Mutations in a minibinder against a methylated-DNA--[protein]-cysteine S-methyltransferase

The target is the methylated-DNA--[protein]-cysteine S-methyltransferase of a candidate division Zixibacteria bacterium.

Target sequence: MKKIYFTEFDSGKWKIYLAASDKGVVKISYGASSKFDFFAWLEDKFPGYMFEKNDSRTSAYASNIKKYINGKIKKLDIPIDLQANGFTKKVLTKLKKVPYGKTVTYGELAAMAGNPRASRAAGTACSKNPIPLVIPCHRVIAAGGRIGKYGGGERLKRKLLENEGVLGLKD

Starting binder sequence: MDNKKYTKEEKEEMLKKVKKYLKKPKVKKNPRMKELFKSMKSALEKLDDDGINAFFEEIQKPKR

This is the structural model for those sequences.
């Protein structure tokens, strides 16, 4: 029987769901409604799998994520099993390389992914990021110093960027 | 086992998401997903915490 292991945990006021395959983390979700989206995404991507709550298999990932959100570590050096293809995969692969404390605009990310005219599609790719934090979509901002949208909410995005020394972004 | 209660705001957000999933071709073509998500939609519309918790228990089980 094929399995995906998952856990849920709190980091401050954020409820977090995390899933992993034998190869690494496949999904991270936050927010009040994230429980449905988390399992719906797993069912879509891993049909026929059992989803087993398994804290022992996932505790190291959860611990590192808590430390990262709290600013105690600067890198999430954990294995991932990225479920993405096409241009979305290209965008997320380049985004993973954006360093701690640096930001890029959606247009810059599109250029890094090989299509400088595709800033809207790069934004869509970011919204489809199944593994936020490890793939640092919070480091992608809108033009003009605007913070832009974030799946975990603007408050979490701002906290993550402030931990990284990125301050003063506009709404 | 756990009789979790969800806030109205949580239910409203989940309802928006389940409606989006029901429109996806992959869900429409998968009888189990379609049945599960329709049941979840009904539970959310009725503010039925037991039905919502049943959805989360069922979706975790092995599929055939």
């Amino acid at each position: 029987m094929k399995k995906i292991y998952f856990t849920e945990f709190d980091s401050g006021k954020w409820k977090i769901y995390l899933a992993a395959s034998d190869k690494g983390v496949v999904k991270i979700s936050y927010g009040a409604s994230s429980k449905f989206d988390f399992f719906a995404w797993l069912e879509d991507k891993f049909p026929g799998y059992m989803f087993e709550k398994n804290d022992s298999r996932t505790s190291a990932y959860a611990s590192n994520i808590k430390k990262y959100i709290n600013g105690k570590i600067k890198k999430l050096d954990i294995p991932i099993d990225l479920q993405a293809n096409g241009f979305t995969k290209k965008v997320l692969t380049k985004l993973k390389k954006v360093p701690y404390g640096k930001t890029v605009t959606y247009g810059e990310l599109a250029a890094m992914a090989g299509n400088p005219r595709a800033s809207r599609a790069a934004g869509t790719a970011c919204s489809k990021n199944p593994i936020p934090l490890v793939i640092p979509c919070h480091r992608v901002i809108a033009a003009g110093g605007r913070i832009g949208k974030y799946g975990g909410g603007e408050r979490l995005k701002r906290k993550l960027l402030e931990n990284e020394g990125v301050l003063g972004l506009k709404d | 086992m756990d009789n979790k209660k969800y806030t109205k705001e949580e239910k409203e957000e989940m309802l928006k998401k389940v409606k989006k999933y029901l429109k996806k071709p992959k869900v429409k073509k998968n009888p189990r997903m379609k049945e599960l998500f329709k049941s979840m939609k009904s539970a959310l519309e009725k503010l039925d915490d037991d039905g919502i918790n049943a959805f989360f228990e069922e979706i975790q089980k092995p599929k055939r």

Every structure and outcome described here comes from computation, and none has been measured.

Round 1. Relative to the starting design, mutating binder Lys4 to Glu and Glu13 to Ala strengthens the predicted association with the target. Lys4, in the opening loop, has no steady partner, whereas Glu4 forms a salt bridge with target Lys35, despite lying near the like charge of target Glu8. Binder Tyr6 gains a hydrogen bond to the same lysine. In helix 1, Glu13 rests against target Ser33, and the smaller Ala13 meets target Ala32 as well. Either the charge pairing or the closer fit could account for the gain, and both mutations are carried forward.

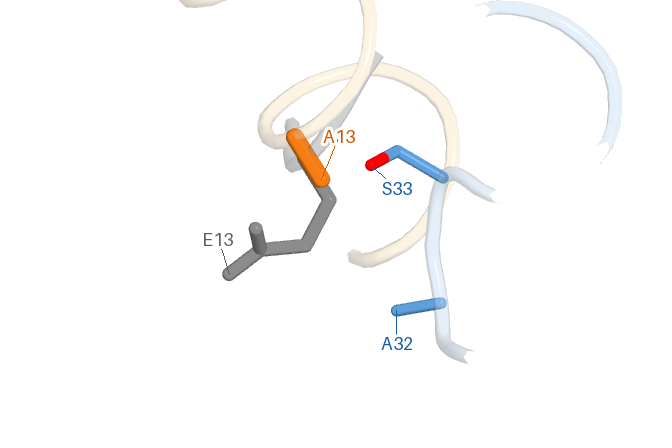
Binder Glu13 to Ala beside target Ala32 and Ser33, with the old side chain in gray, the new one in orange and target residues in blue. Only one of the repeated predictions is pictured each time, with dashes for its possible hydrogen bonds; the text goes by what most predictions agree on, which may be fewer bonds.

Round 2. The modelled interaction benefits when binder Tyr21 to Trp and Met33 to Asn are added. Tyr21, in helix 1, touches target Phe36 and Ala40, and the larger indole extends that coverage to target Trp41 and Asp44. In helix 3, Met33 lies along target Glu43 and Asp44, while Asn33 meets only Glu43 but hydrogen-bonds to it. Broader aromatic packing and the new polar bond may both contribute, and both mutations are kept.

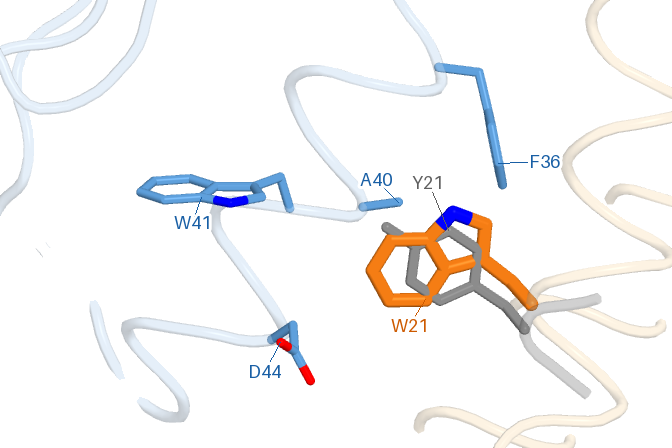
Binder Tyr21 to Trp, with target Phe36, Ala40, Trp41 and Asp44.

Round 3. Swapped into the best design so far, Lys17 to Arg and Phe37 to Tyr impair predicted binding. Arg17, in helix 1, keeps the lysine's contacts with target Phe36 and Asp37 and adds a salt bridge to the latter. In helix 3, Tyr37 trades target Ala40 for Phe36 and hydrogen-bonds to target Glu43. Meanwhile binder Ala13 loses target Ala32 and Ser33, and binder Met14 loses target Phe36, suggesting that the new bonds come at a cost to helix 1 packing. The pair is discarded.

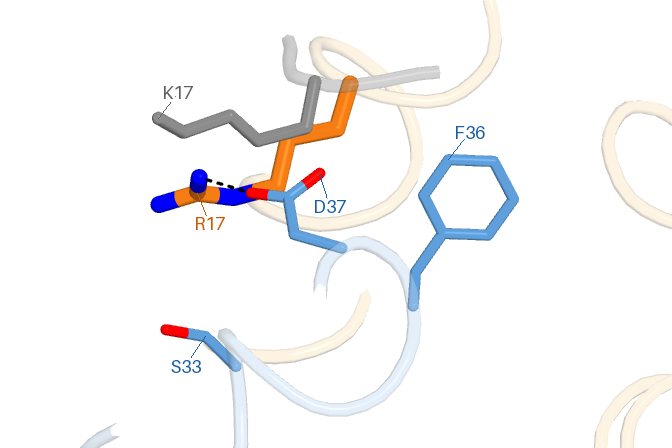
Binder Lys17 to Arg, with target Ser33, Phe36 and Asp37.

Round 4. Relative to the best design so far, Glu4 to Arg and Gln60 to Arg weaken the computed association. The charge reversal in the opening loop replaces the salt bridge to target Lys35 with a likely repulsion. Arg60, in helix 4, preserves the glutamine's contacts with target Phe6, Phe39 and Phe51, including a backbone hydrogen bond to Phe51. Elsewhere the binder gains contacts with target Asp44, but its Trp21 leaves target Ala40 and Trp41. Neither mutation is kept.

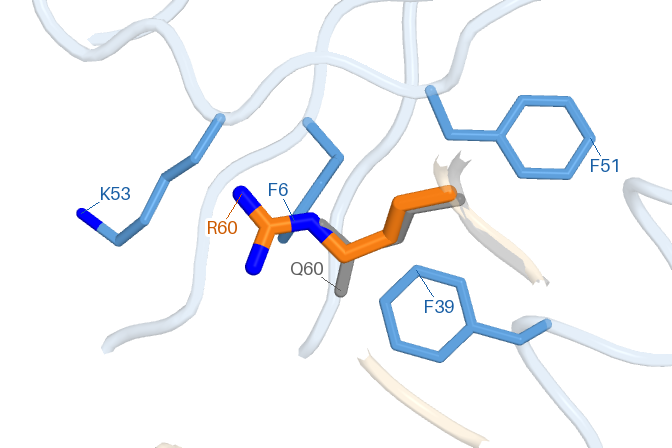
Binder Gln60 to Arg, with target Phe6, Phe39, Phe51 and Lys53.

Round 5. With binder Phe56 to Trp and Pro62 to Phe, the predicted interaction suffers severely. Phe56, in helix 4, sits against target Lys35, Phe36 and Phe39, and Pro62, in the closing loop, against target Met1 and Met50. The variant cannot be placed reliably on the target, so its contacts are unknown. Crowding by the larger rings is one possible cause, and both mutations are dropped.

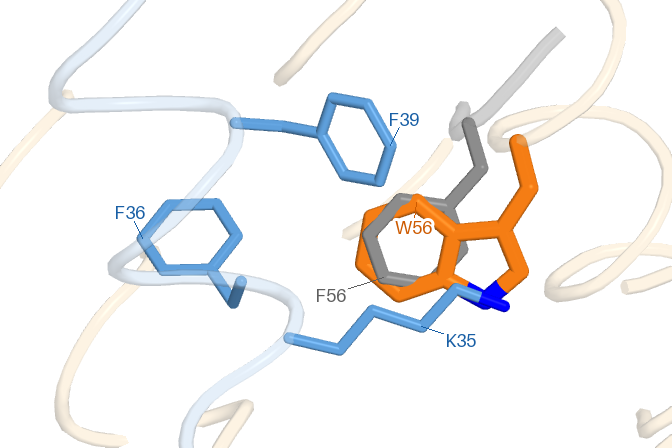
Binder Phe56 to Trp, with target Lys35, Phe36 and Phe39.

Round 6. Introduced into the best design so far, Val18 to Ile and Phe37 to Leu greatly impair modelled binding. Ile18, in helix 1, touches target Phe36 as valine does. Leu37 gives up the phenylalanine's contact with target Ala40 and finds no steady replacement. Binder Ala13 also loses target Ala32 and Ser33, and binder Met14 loses that serine. Both mutations conserve hydrophobicity, so shape seems to matter here too. Neither is retained.

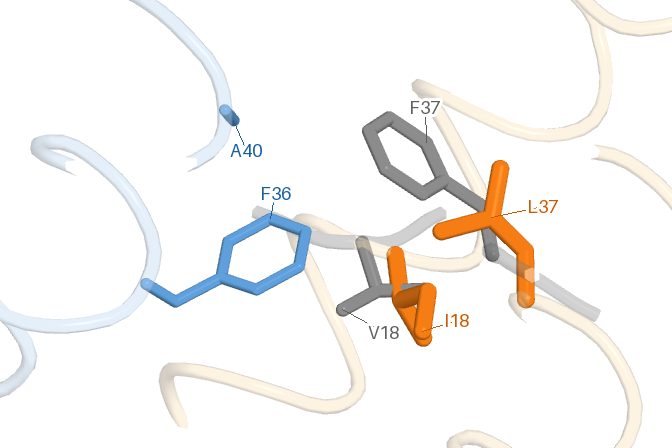
Binder Val18 to Ile and Phe37 to Leu, with target Phe36 and Ala40.

Round 7. Relative to the best design so far, Lys17 to Arg and Asn33 to Leu strengthen the predicted association. Arg17 again adds a salt bridge to target Asp37. Leu33 stays against target Glu43 without the asparagine's hydrogen bond, which therefore appears dispensable. Binder Glu10 takes over from Ala13 at target Ala32 and Ser33, and binder Tyr6 settles against target Lys35. The contrast with round 3 suggests that the accompanying mutation matters, though arginine's own share is not isolated. Both mutations are carried forward.

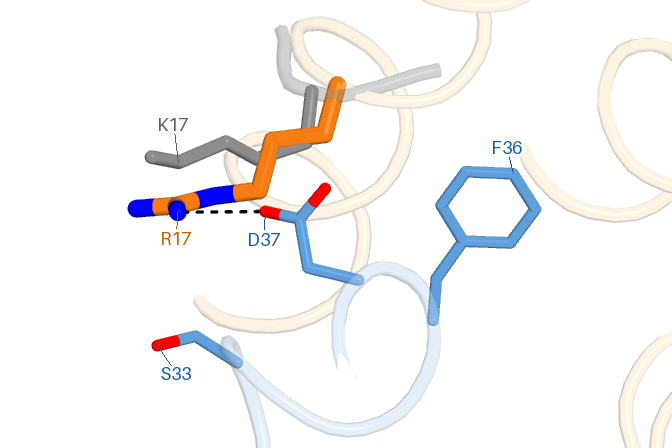
Binder Lys17 to Arg, with target Ser33, Phe36 and Asp37.

Round 8. With binder Trp21 to Phe and Lys26 to Tyr, the computed interaction suffers greatly. Phe21 still covers target Phe36 and Ala40, but it no longer reaches target Trp41 or Asp44 and lacks the indole nitrogen that now hydrogen-bonds to target Asp37. Lys26, in helix 2, holds target Asp44 by a salt bridge and a hydrogen bond to its backbone. Tyr26 leans on that aspartate and bonds to the backbone of target Ala40, which may be a poor substitute for charge pairing. Both mutations are rejected.

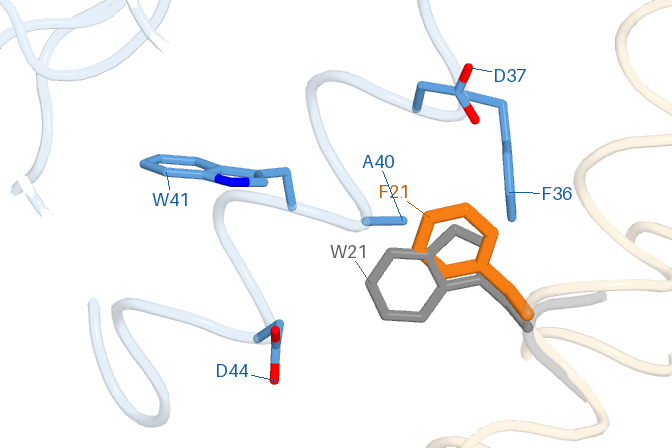
Binder Trp21 to Phe, with target Phe36, Asp37, Ala40, Trp41 and Asp44.

Round 9. Swapped into the best design so far, Trp21 to Tyr and Arg64 to Lys impair predicted binding. Tyr21, like phenylalanine, retains only target Phe36 and Ala40, and its hydroxyl does not replace the bond to target Asp37. The binder's terminal residue 64 has no steady target contact in either form, so loss of the indole is the likelier cause. The pair is set aside.

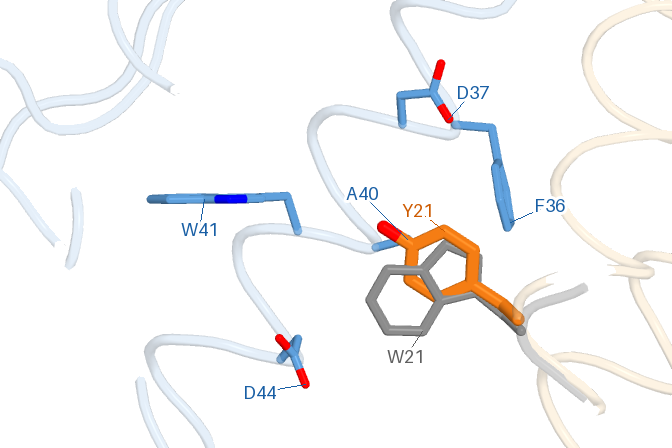
Binder Trp21 to Tyr, with target Phe36, Asp37, Ala40, Trp41 and Asp44.

Round 10. Compared with the best design so far, a variant carrying Glu4 to Asn and Glu10 to Pro has a much weaker modelled association. Neutral Asn4 forfeits the salt bridge to target Lys35. Glu10 lies against target Ala32 and Ser33, whereas Pro10 only grazes the serine and may also alter the start of helix 1. Neither mutation is kept.

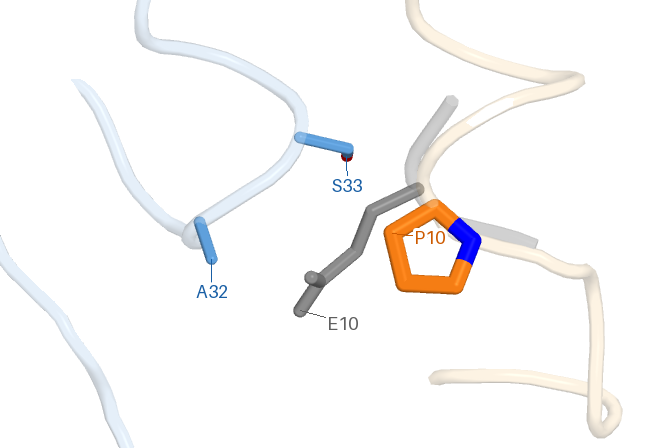
Binder Glu10 to Pro, with target Ala32 and Ser33.

Round 11. The predicted interaction suffers when the binder's opening loop carries Met1 to Gln and Thr7 to Ser. Binder Met1 lies against target Phe6 and Lys35, while the more polar glutamine has no lasting partner. Binder position 7 makes no steady contact before or after, which points toward lost hydrophobic packing at position 1. Among other shifts, binder Trp21 loses its hydrogen bond to target Asp37. Both mutations are dropped.

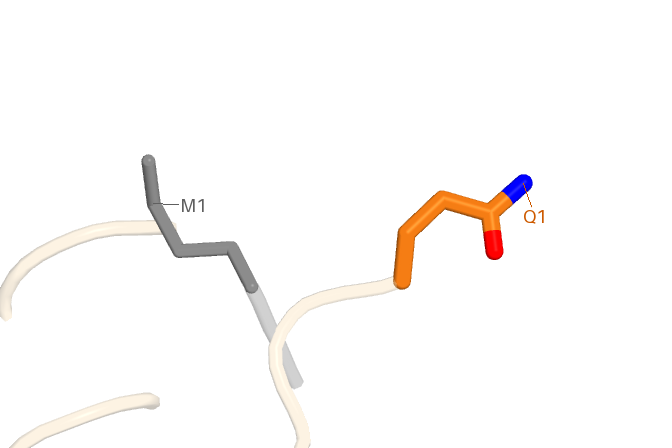
Binder Met1 to Gln, with the old binder overlaid on the new pose and no target residue close enough to draw.

Round 12. Placed in the best design so far, Glu10 to Thr and Gln60 to Arg sharply impair computed binding. Thr10 loses target Ala32 and Ser33, and binder Tyr6 no longer rests on target Lys35. Unlike in round 4, Arg60 only brushes target Phe6, Phe39 and Phe51, and the backbone hydrogen bond is gone. Loosening at two separate sites may explain the size of the loss, and the pair is discarded.

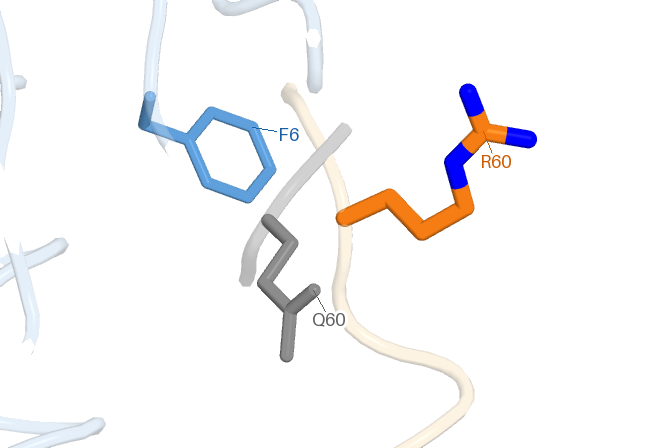
Binder Gln60 to Arg near target Phe6, with the old binder overlaid on the new pose.

Round 13. Relative to the best design so far, Ala13 to Gly and Phe37 to Tyr weaken the predicted association. Binder residue 13 only skims target Ser33 either way, although glycine generally makes a helix less stable. Phe37 now touches both target Phe36 and Ala40, and Tyr37 keeps only the former. Every replacement tried at binder position 37 has lost that alanine, suggesting that a plain phenyl ring fits best. Neither mutation is retained.

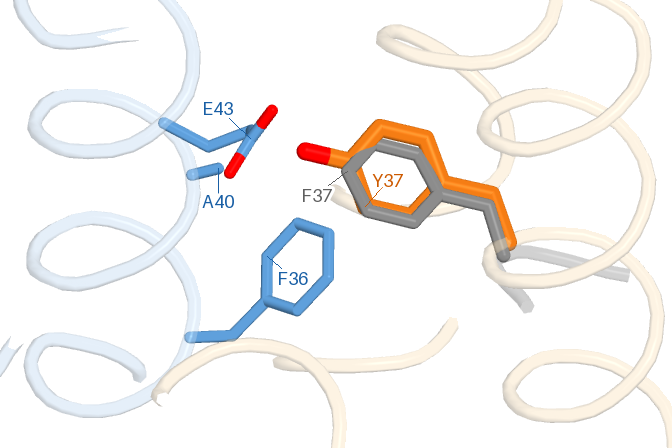
Binder Phe37 to Tyr, with target Phe36, Ala40 and Glu43.

Round 14. With binder Glu10 to Gln and Ile59 to Phe, the modelled interaction suffers heavily. Gln10 keeps target Ala32 but loses Ser33. In helix 4, Phe59 preserves the isoleucine's contacts with target Phe39 and Glu43 and reaches target Phe51, while neighboring binder Gln60 loses its packing against Phe39 and Phe51. The larger ring may gain its contact by displacing that neighbor. Both mutations are rejected.

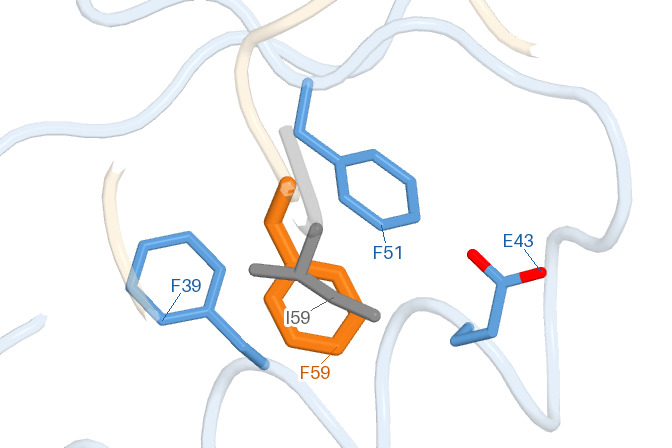
Binder Ile59 to Phe, with target Phe39, Glu43 and Phe51.

Round 15. Swapped into the best design so far, Glu4 to Asp and Glu10 to Asn impair predicted binding. Asp4 maintains the salt bridge to target Lys35 and remains near target Glu8. Asn10 touches target Ser33 but not Ala32, and binder Tyr6 loses its packing against target Lys35. The shorter side chains may lack the necessary reach, and neither is kept.

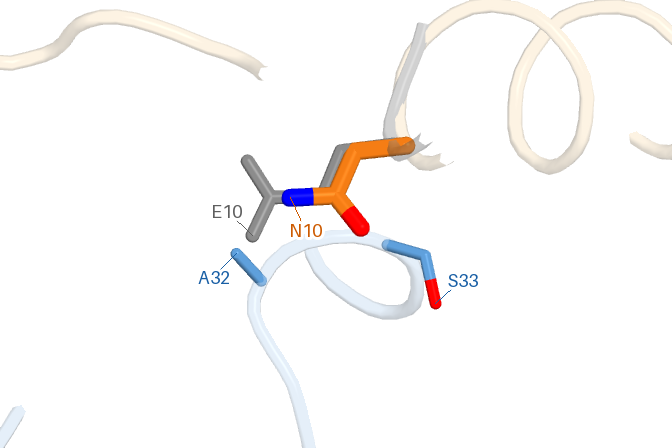
Binder Glu10 to Asn, with target Ala32 and Ser33.

Round 16. Relative to the best design so far, Arg17 to Lys and Pro62 to Gln weaken the computed association. Here Lys17 reproduces the arginine's contacts with target Phe36 and Asp37, salt bridge included. Gln62 loses the proline's hold on target Met1 and Met50, so the more polar, flexible loop residue is the likelier cause. The pair is discarded.

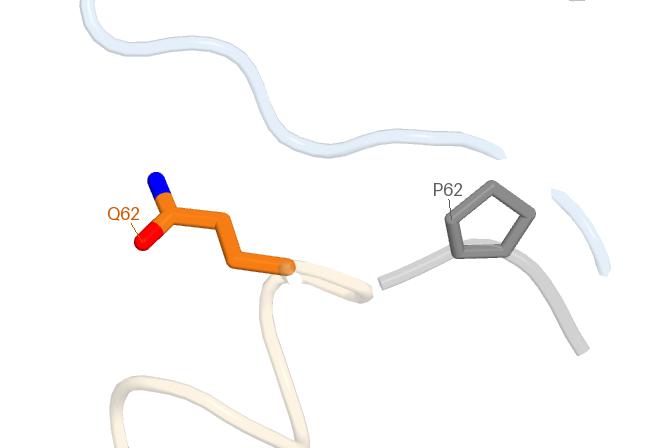
Binder Pro62 to Gln, with the old binder overlaid on the new pose and no target residue close enough to draw.

The best design overall is that of round 7, which differs from the start by Lys4 to Glu, Glu13 to Ala, Lys17 to Arg, Tyr21 to Trp and Met33 to Leu. It is predicted to bind far better than the starting design, and its interface is modelled with confidence.

Final binder sequence: MDNEKYTKEEKEAMLKRVKKWLKKPKVKKNPRLKELFKSMKSALEKLDDDGINAFFEEIQKPKR

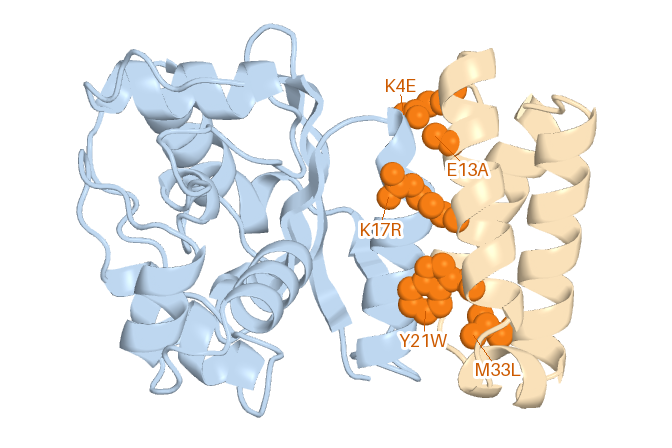
The whole final complex, with the target in pale blue, the binder in pale orange and the side chains that differ from the start as orange spheres.

The predictions favor a binder that surrounds target Phe36 with hydrophobic side chains, here Met14, Val18, Trp21, Phe37, Met40, Phe55 and Phe56. Tryptophan appears to suit binder position 21 because it reaches target Trp41 and Asp44 and can hydrogen-bond to target Asp37. Alongside this core, binder Ile59 and Gln60 cover target Phe39, the backbone of Gln60 pairs with that of target Phe51, and binder Leu33 lies on target Glu43. In the binder's loops, nonpolar Met1 meets target Phe6, and Pro62 meets target Met1 and Met50.

At the rim, the predictions favor complementary charges: an acid at binder position 4 for target Lys35, and bases at binder positions 17, 26 and 63 for target Asp37, Asp44 and Glu43, respectively. They also favor keeping binder Glu10 against target Ala32 and Ser33. They disfavor binders with a positive or neutral residue at 4, a smaller ring at 21, tyrosine or leucine at 37, more bulk at 56 or 59, arginine at 60, or a replacement for Met1, Lys26 or Pro62. Because the mutations come in pairs, each preference at a single position remains an inference.